# Side-chain preferences at a nanobody interface with a NifB-domain protein

The starting design is a nanobody (VHH) that sits with its CDR2 and CDR3 loops against a strand of its target, a NifB-domain protein from Hyphomicrobiales.

Target sequence: MKVAIGTGDGVFVTEHFGFATQFQIWDLGSGAPRLIETRRNLPACGAGPRADATALMDRSVETVSDCRAVVVARIGECALTRLTALGILAFEADEPVKVALREISAFLADQAGVPA

Starting design: EVQLVESGGGLVQPGGSLRLSCAASGFTLSHHSMSWVRQAPGKGLEWIGRIRLSGSTLYNPSLESLVTISRDNSKNTLYLQMNSLRAEDTATYYCARDRLSPRGGGPNLAYWGQGTTVTVSS

The two are predicted to dock like this:
């Protein structure tokens, strides 16, 4: 099960979804969370007046579309609506990445009916 | 192991102020988001506000002008300052760990204390 993390420094959850230039992809399988890869992203926000913001937002959502959840410092309604339509959970957090991953792993385990 | 103990409740006159405390044990308070909630007699739970790890706070808009959440990390203690109290603020007040939950979902609260009762009466 994959989770996308909006982090610039790799230590804290720091990125706004619409401004993120990358997402870290973590595997929350059995055992400790494991970083799989870092995916580049062309941000929908701040792309300039000639950019197609709708298309860029759709691409950003597609970049994380194989994830169960996205964790960012802030997410706007446009992105949230798109992620929700795909059944992707959106979490806002300002915690260290490792702390956020532990909490999300516990949340998802409770959803699956596995005792905590 | 993990415990939260609320204190500081009691009888207070309308217009008065009161500071409630929530002592945490079994975990480091500043490593978690924390919430205050209350339950008036015969009513459901009402969320008051939250403090995140960063120290940033968010309040129920209906209570924002009357309450302040703070913490003292050296004492591992959370505080709720309440001002201009009214009879409608009579309730049992609880603190809880505010675990991460998705946007659009409800609060995810755990490890509730016993509560402390505030009575606002002349």
């Amino acid at each position: 099960m994959k989770v996308a993390i909006g982090t610039g420094d790799g230590v804290f959850v720091t990125e706004h979804f619409g401004f993120a230039t990358q997402f870290q992809i973590w595997d929350l399988g059995s055992g400790a969370p494991r970083l799989i890869e870092t995916r580049r992203n062309l941000p929908a926000c701040g792309a300039g007046p000639r950019a197609d913001a709708t298309a860029l937002m759709d691409r950003s959502v597609e970049t994380v579309s194989d994830c169960r959840a996205v964790v960012v410092a802030r997410i706007g309604e446009c992105a949230l609506t798109r992620l929700t339509a795909l059944g992707i959970l959106a979490f806002e957090a300002d915690e260290p990445v490792k702390v956020a991953l532990r909490e999300i792993s516990a949340f998802l385990a409770d959803q699956a009916g596995v005792p905590a | 192991e993990v415990q939260l103990v609320e204190s500081g409740g009691g009888l207070v006159q309308p217009g008065g102020s009161l500071r409630l405390s929530c002592a945490a044990s079994g975990f480091t308070l500043s490593h978690h988001s924390m919430s205050w909630v209350r339950q008036a007699p015969g009513k459901g739970l009402e969320w008051i506000g939250r403090i995140r790890l960063s120290g940033s706070t968010l309040y129920n808009p209906s209570l924002e002008s009357l309450v302040t959440i703070s913490r003292d990390n050296s004492k591992n203690t959370l505080y709720l300052q309440m001002n201009s109290l009214r009879a409608e603020d009579t309730a049992t007040y609880y603190c809880a760990r505010d675990r991460l939950s998705p946007r659009g979902g409800g609060p995810n609260l755990a490890y509730w204390g016993q509560g402390t009762t505030v009575t606002v009466s002349s």

In CDR3, L100 and P102 lie on a largely hydrophobic surface around target F91, while R103 forms salt bridges with target E77 and E92. In CDR2, R52, L53 and S54 meet target E92, D94 and E95. Numbering is sequential along each chain and follows no antibody scheme.

Each effect rests on a structure prediction model's interface score, so structures and outcomes alike are computed, not measured. Every candidate makes swaps in the best binder so far, called the template, and is compared with it.

## 1. L53F+R103G

L53F+R103G is inferior by the score and cannot be placed reliably on the target. Glycine has no side chain to pair with target E77 and E92, a plausible cause, although the swap beside target E95 may contribute.

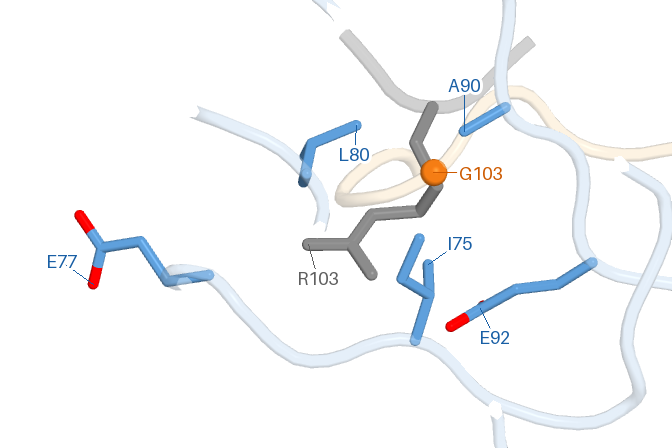
R103G is shown with target I75, E77, L80, A90 and E92, the old side chain in gray, the new in orange and target residues in blue. The close-ups each come from a single predicted structure, whose polar contacts are dashed; the description keeps to bonds found in a majority of the models.

## 2. S33G

S33G leaves the score essentially unchanged and is not kept. This CDR1 serine only grazes target E95 and glycine makes no lasting contact, so little seems to be at stake.

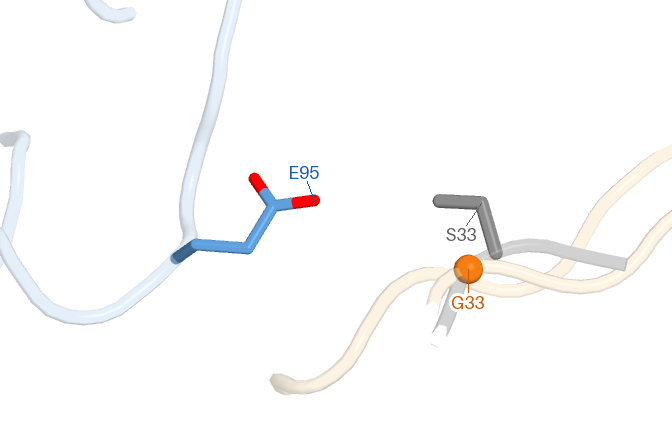
S33G is shown beside target E95.

## 3. L58N

By the score, L58N is level with the template, which stays. Neither leucine nor asparagine engages the target steadily from this CDR2 position, which may explain why polarity matters little.

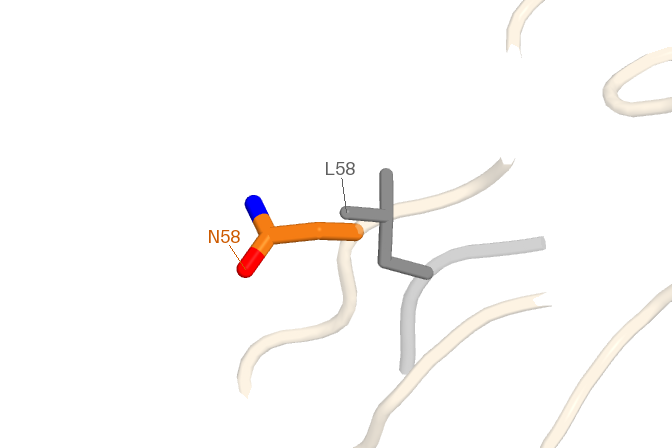
L58N is shown with no target residue near enough to draw.

## 4. R52T+S101L

The candidate R52T+S101L is inferior by the score, and its placement is uncertain. Threonine is probably too short to keep arginine's hydrogen bond to the target E92 backbone, while leucine adds bulk where serine just brushes target F91 and F107. Either could be responsible.

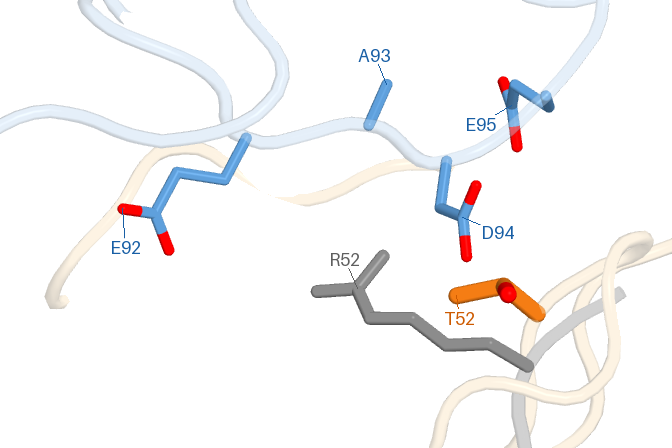
R52T is shown with target E92, A93, D94 and E95.

## 5. R52Y+P102Y

R52Y+P102Y gives an inferior score and no dependable pose. One tyrosine replaces the arginine lying against target D94, the other a compact proline resting on target L89, F91 and F107. The rings may fit poorly at either site.

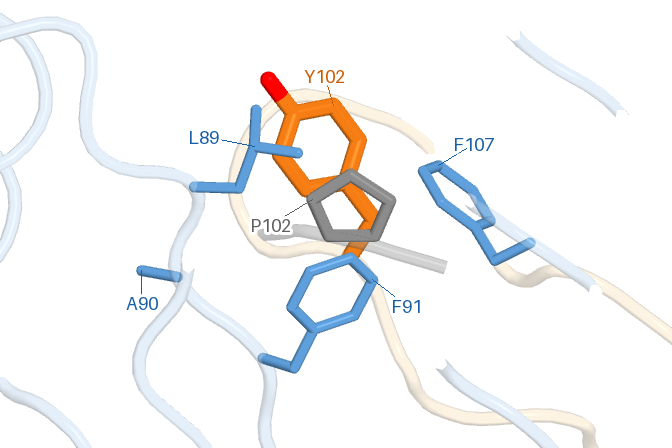
P102Y is shown with target L89, A90, F91 and F107.

## 6. S56H+P102W

With S56H+P102W, the design is inferior by the score, and no clear arrangement emerges. Histidine enlarges a residue at the fringe of target D94, and tryptophan may be too large for proline's place on target F91. Their effects cannot be separated.

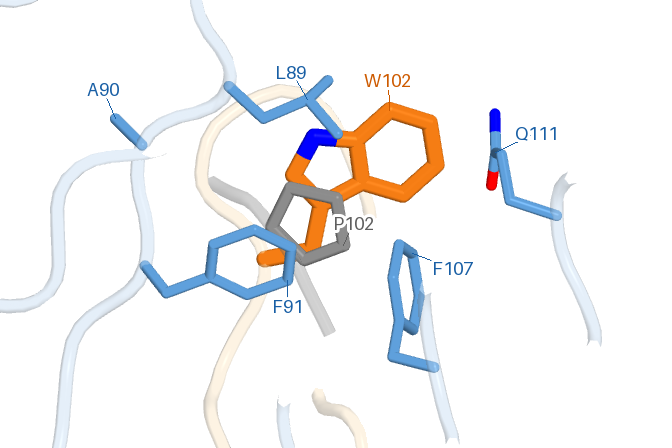
P102W is shown with target L89, A90, F91, F107 and Q111.

## 7. S33G+L53Y

S33G+L53Y is superior by the score and becomes the template. Where leucine touches only target E95, tyrosine spreads over target F12, D94, E95 and P96, and its backbone hydrogen-bonds to D94. Binder L100 meanwhile loses contact with target F91. Because G33 has no stable contact and is neutral alone, the gain probably comes from tyrosine's broader packing, perhaps helped by the glycine.

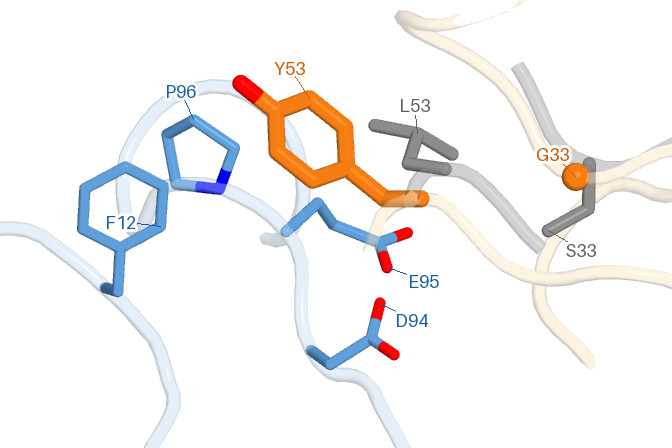
L53Y and S33G are shown with target F12, D94, E95 and P96.

## 8. S54Y+P102N

Against the new template, S54Y+P102N is inferior by the score. Tyrosine gives up serine's hydrogen bonds to target D94, and polar asparagine keeps target F91 but loses L89 and F107. Either loss could be costly. The binder also shifts, bringing CDR1 onto the target while Y53 leaves target E95 and P96.

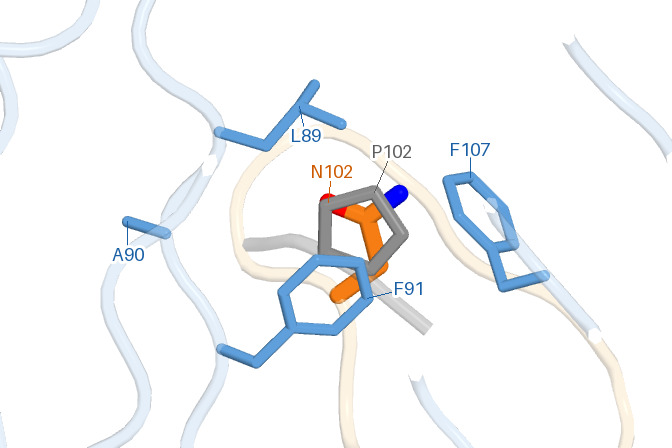
P102N is shown with target L89, A90, F91 and F107.

## 9. P107V

The single CDR3 swap P107V is inferior by the score. Neither residue holds a contact with the target, so the contacts offer no explanation. Proline's rigid ring may help to shape the loop.

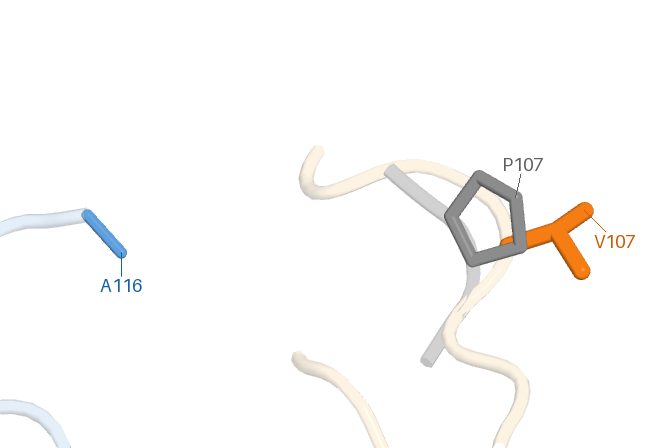
P107V is shown with target A116.

## 10. S54G+R103S

S54G+R103S scores as inferior to the template. Binder S103 retains contact with target L80 and the backbone bond to A90, but loses the salt bridges to E77 and E92 and the hydrogen bond to I75. Binder G54 holds target D94 through its backbone alone. Lost charge pairing is a likely cost, though both swaps thin the interface.

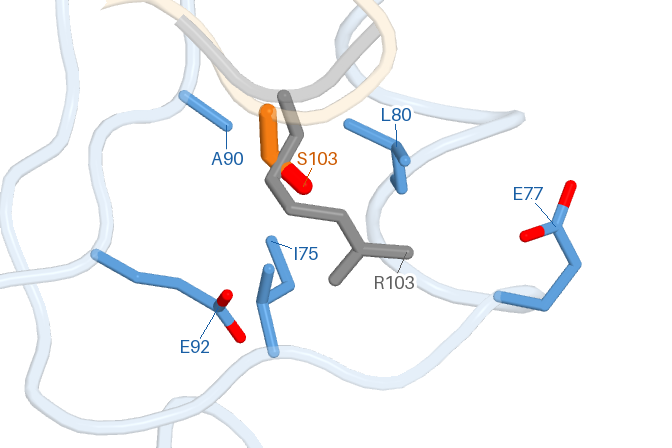
R103S is shown with target I75, E77, L80, A90 and E92.

## 11. L58N+P102L

By the score, L58N+P102L is superior, and both swaps are carried forward. Binder L102 lies on target L89 and F91, without proline's contact with F107, and the pose shifts. In CDR1, H31 now meets target F12, H32 meets target V99, and G33 bonds backbone to backbone with target D94. In exchange, binder R52 loses its bond to target E92, and Y53 leaves target E95 and P96.

N58 remains out of contact and was neutral alone, which points to L102. A similar shift accompanies candidate 8, so movement alone seems insufficient; leucine's fit to the hydrophobic patch may make the difference.

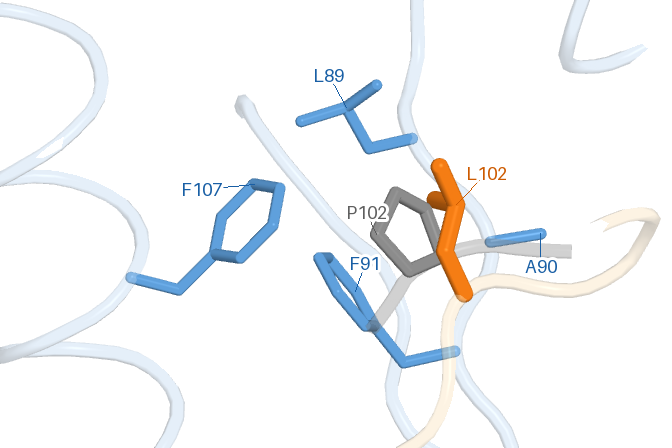
P102L is shown with target L89, A90, F91 and F107.

## 12. Y53F

Y53F is comparable by the score, so the template keeps tyrosine. Phenylalanine preserves the contacts with target F12 and D94 and loses only T14, suggesting that the hydroxyl adds little.

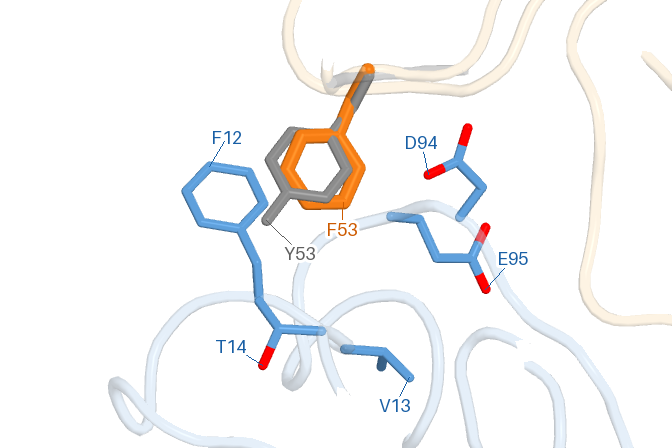
Y53F is shown with target F12, V13, T14, D94 and E95.

## 13. R99K+L102F

R99K+L102F is far inferior by the score. Lysine still touches target E103 but lacks arginine's salt bridge to this helix residue, despite carrying the same charge. Phenylalanine meets target L89 and F91 as leucine does, though its rigid ring may fit less well. Neither swap can be singled out.

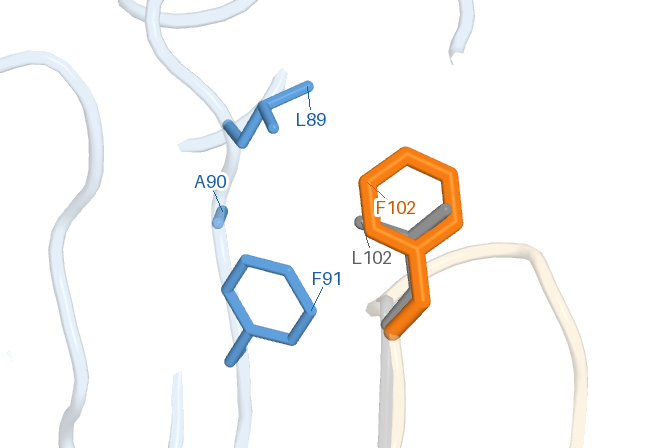
L102F is shown with target L89, A90 and F91.

## 14. H31Y+G33S

The CDR1 pair H31Y+G33S gives a greatly inferior score and no trustworthy pose. In the template, the G33 backbone bonds to target D94, an approach that even a small side chain might obstruct. Tyrosine could also disturb histidine's fit against target F12.

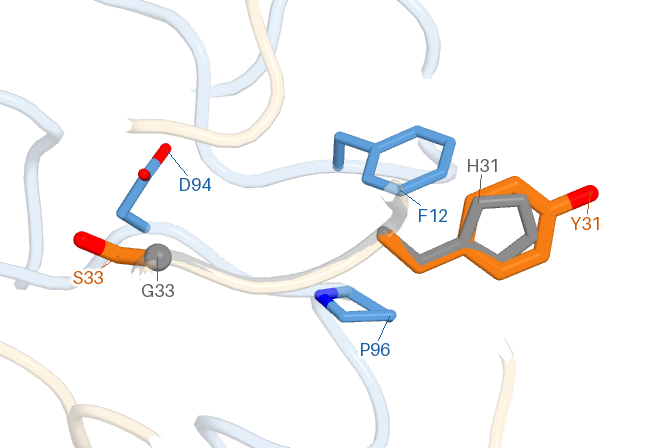
H31Y and G33S, laid onto the earlier design's pose, are shown with target F12, D94 and P96.

## 15. Y53L

Y53L, which restores the starting residue, is superior by the score and gives the next template. Leucine keeps the packing against target F12 and D94 and the backbone bond to D94, shedding only T14. No new contact explains the gain. Tyrosine's apparent advantage in candidate 7 may belong to the earlier pose, in which it also reaches target E95 and P96.

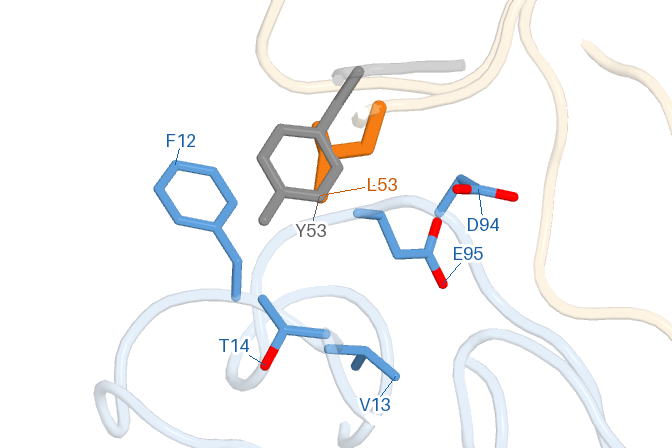
Y53L is shown with target F12, V13, T14, D94 and E95.

## 16. L53I+R99S

The score ranks L53I+R99S as inferior. Isoleucine retains leucine's contacts and adds target E95, whereas serine offers target E103 a hydrogen bond in place of a salt bridge. The missing charge pair echoes candidate 13, but a cost from isoleucine's branching cannot be excluded.

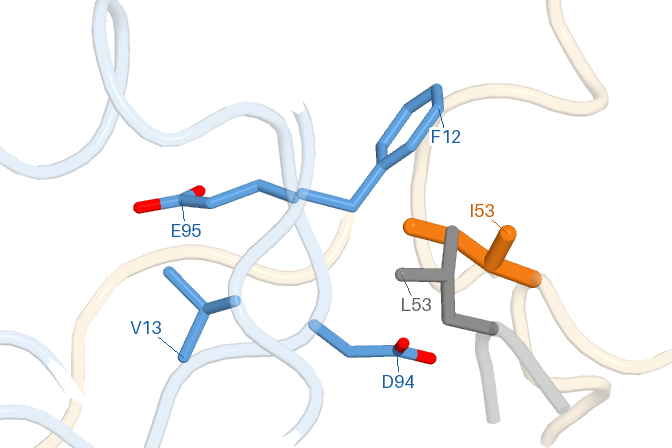
L53I is shown with target F12, V13, D94 and E95.

## 17. L100Y+L102E

L100Y+L102E is inferior by a wide margin in the score, and the complex is left poorly defined. Binder L100 nestles between strand and helix, among target V71, F91, A100, E103 and I104, where tyrosine may not fit. Glutamate would bring a charge to nonpolar target L89 and F91. Both could disrupt the hydrophobic centre of the interface.

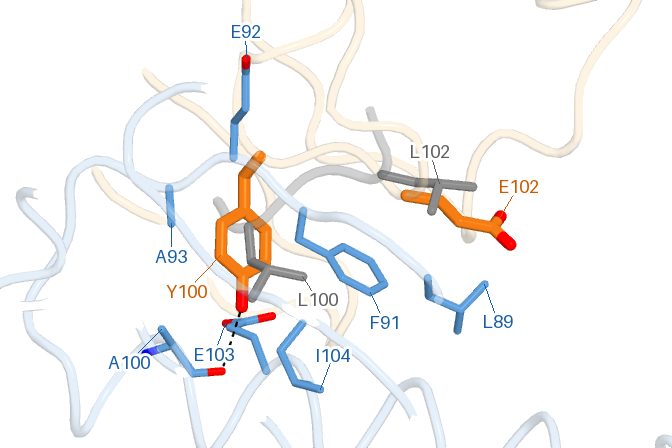
L100Y and L102E are shown with target L89, F91, E92, A93, A100, E103 and I104.

## 18. R50N+R103Q

By the score, R50N+R103Q is inferior. Glutamine preserves arginine's packing and the backbone bond to target A90, but loses the salt bridges to target E77 and E92 and the hydrogen bond to I75. Binder H32 also trades target V99 for P96. Binder position 50 has no persistent contact in either form, so the polar losses at 103 are the likelier cause.

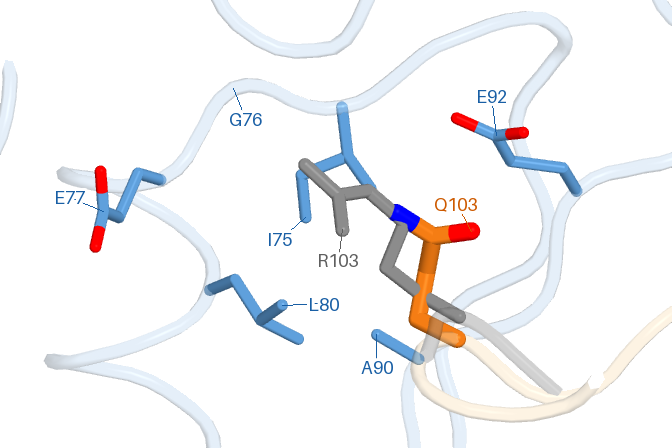
R103Q is shown with target I75, G76, E77, L80, A90 and E92.

## The best design and what the predictions favor

Candidate 15 is the best overall and is far superior to the start by the score. It differs from the start by S33G+L58N+P102L.

Final design: EVQLVESGGGLVQPGGSLRLSCAASGFTLSHHGMSWVRQAPGKGLEWIGRIRLSGSTNYNPSLESLVTISRDNSKNTLYLQMNSLRAEDTATYYCARDRLSLRGGGPNLAYWGQGTTVTVSS

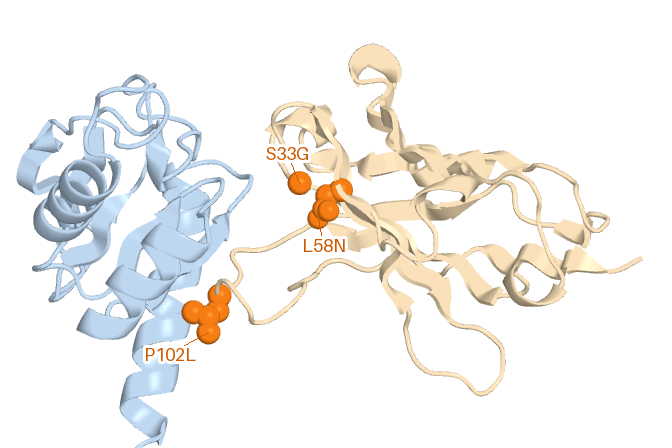
The whole final complex is shown with the target in pale blue, the binder in pale orange and side chains that differ from the start as orange spheres.

The predictions favor a CDR3 that runs along the target strand, with binder S101 and R103 bonding backbone to backbone with target E92 and A90. Leucines at binder positions 100 and 102 cover the hydrophobic surface around target F91. Arginines flank them, R99 pairing with target E103 and R103 with target E77 and E92.

At the target loops carrying F12 and D94, the favored binder has histidine at 31, glycine at 33 for a close backbone approach, and leucine at 53, where the preferred size appears to depend on the pose. Binder position 58 accepts leucine or asparagine, while 107 favors proline over valine.

For predicted binding, the binder swaps to avoid are those that replace the arginines at 52, 99 or 103, put aromatic or polar residues at 100 or 102, or enlarge 31 and 33 once CDR1 meets the target. These cautions come from paired swaps, so they are firmer as a pattern than for any single position.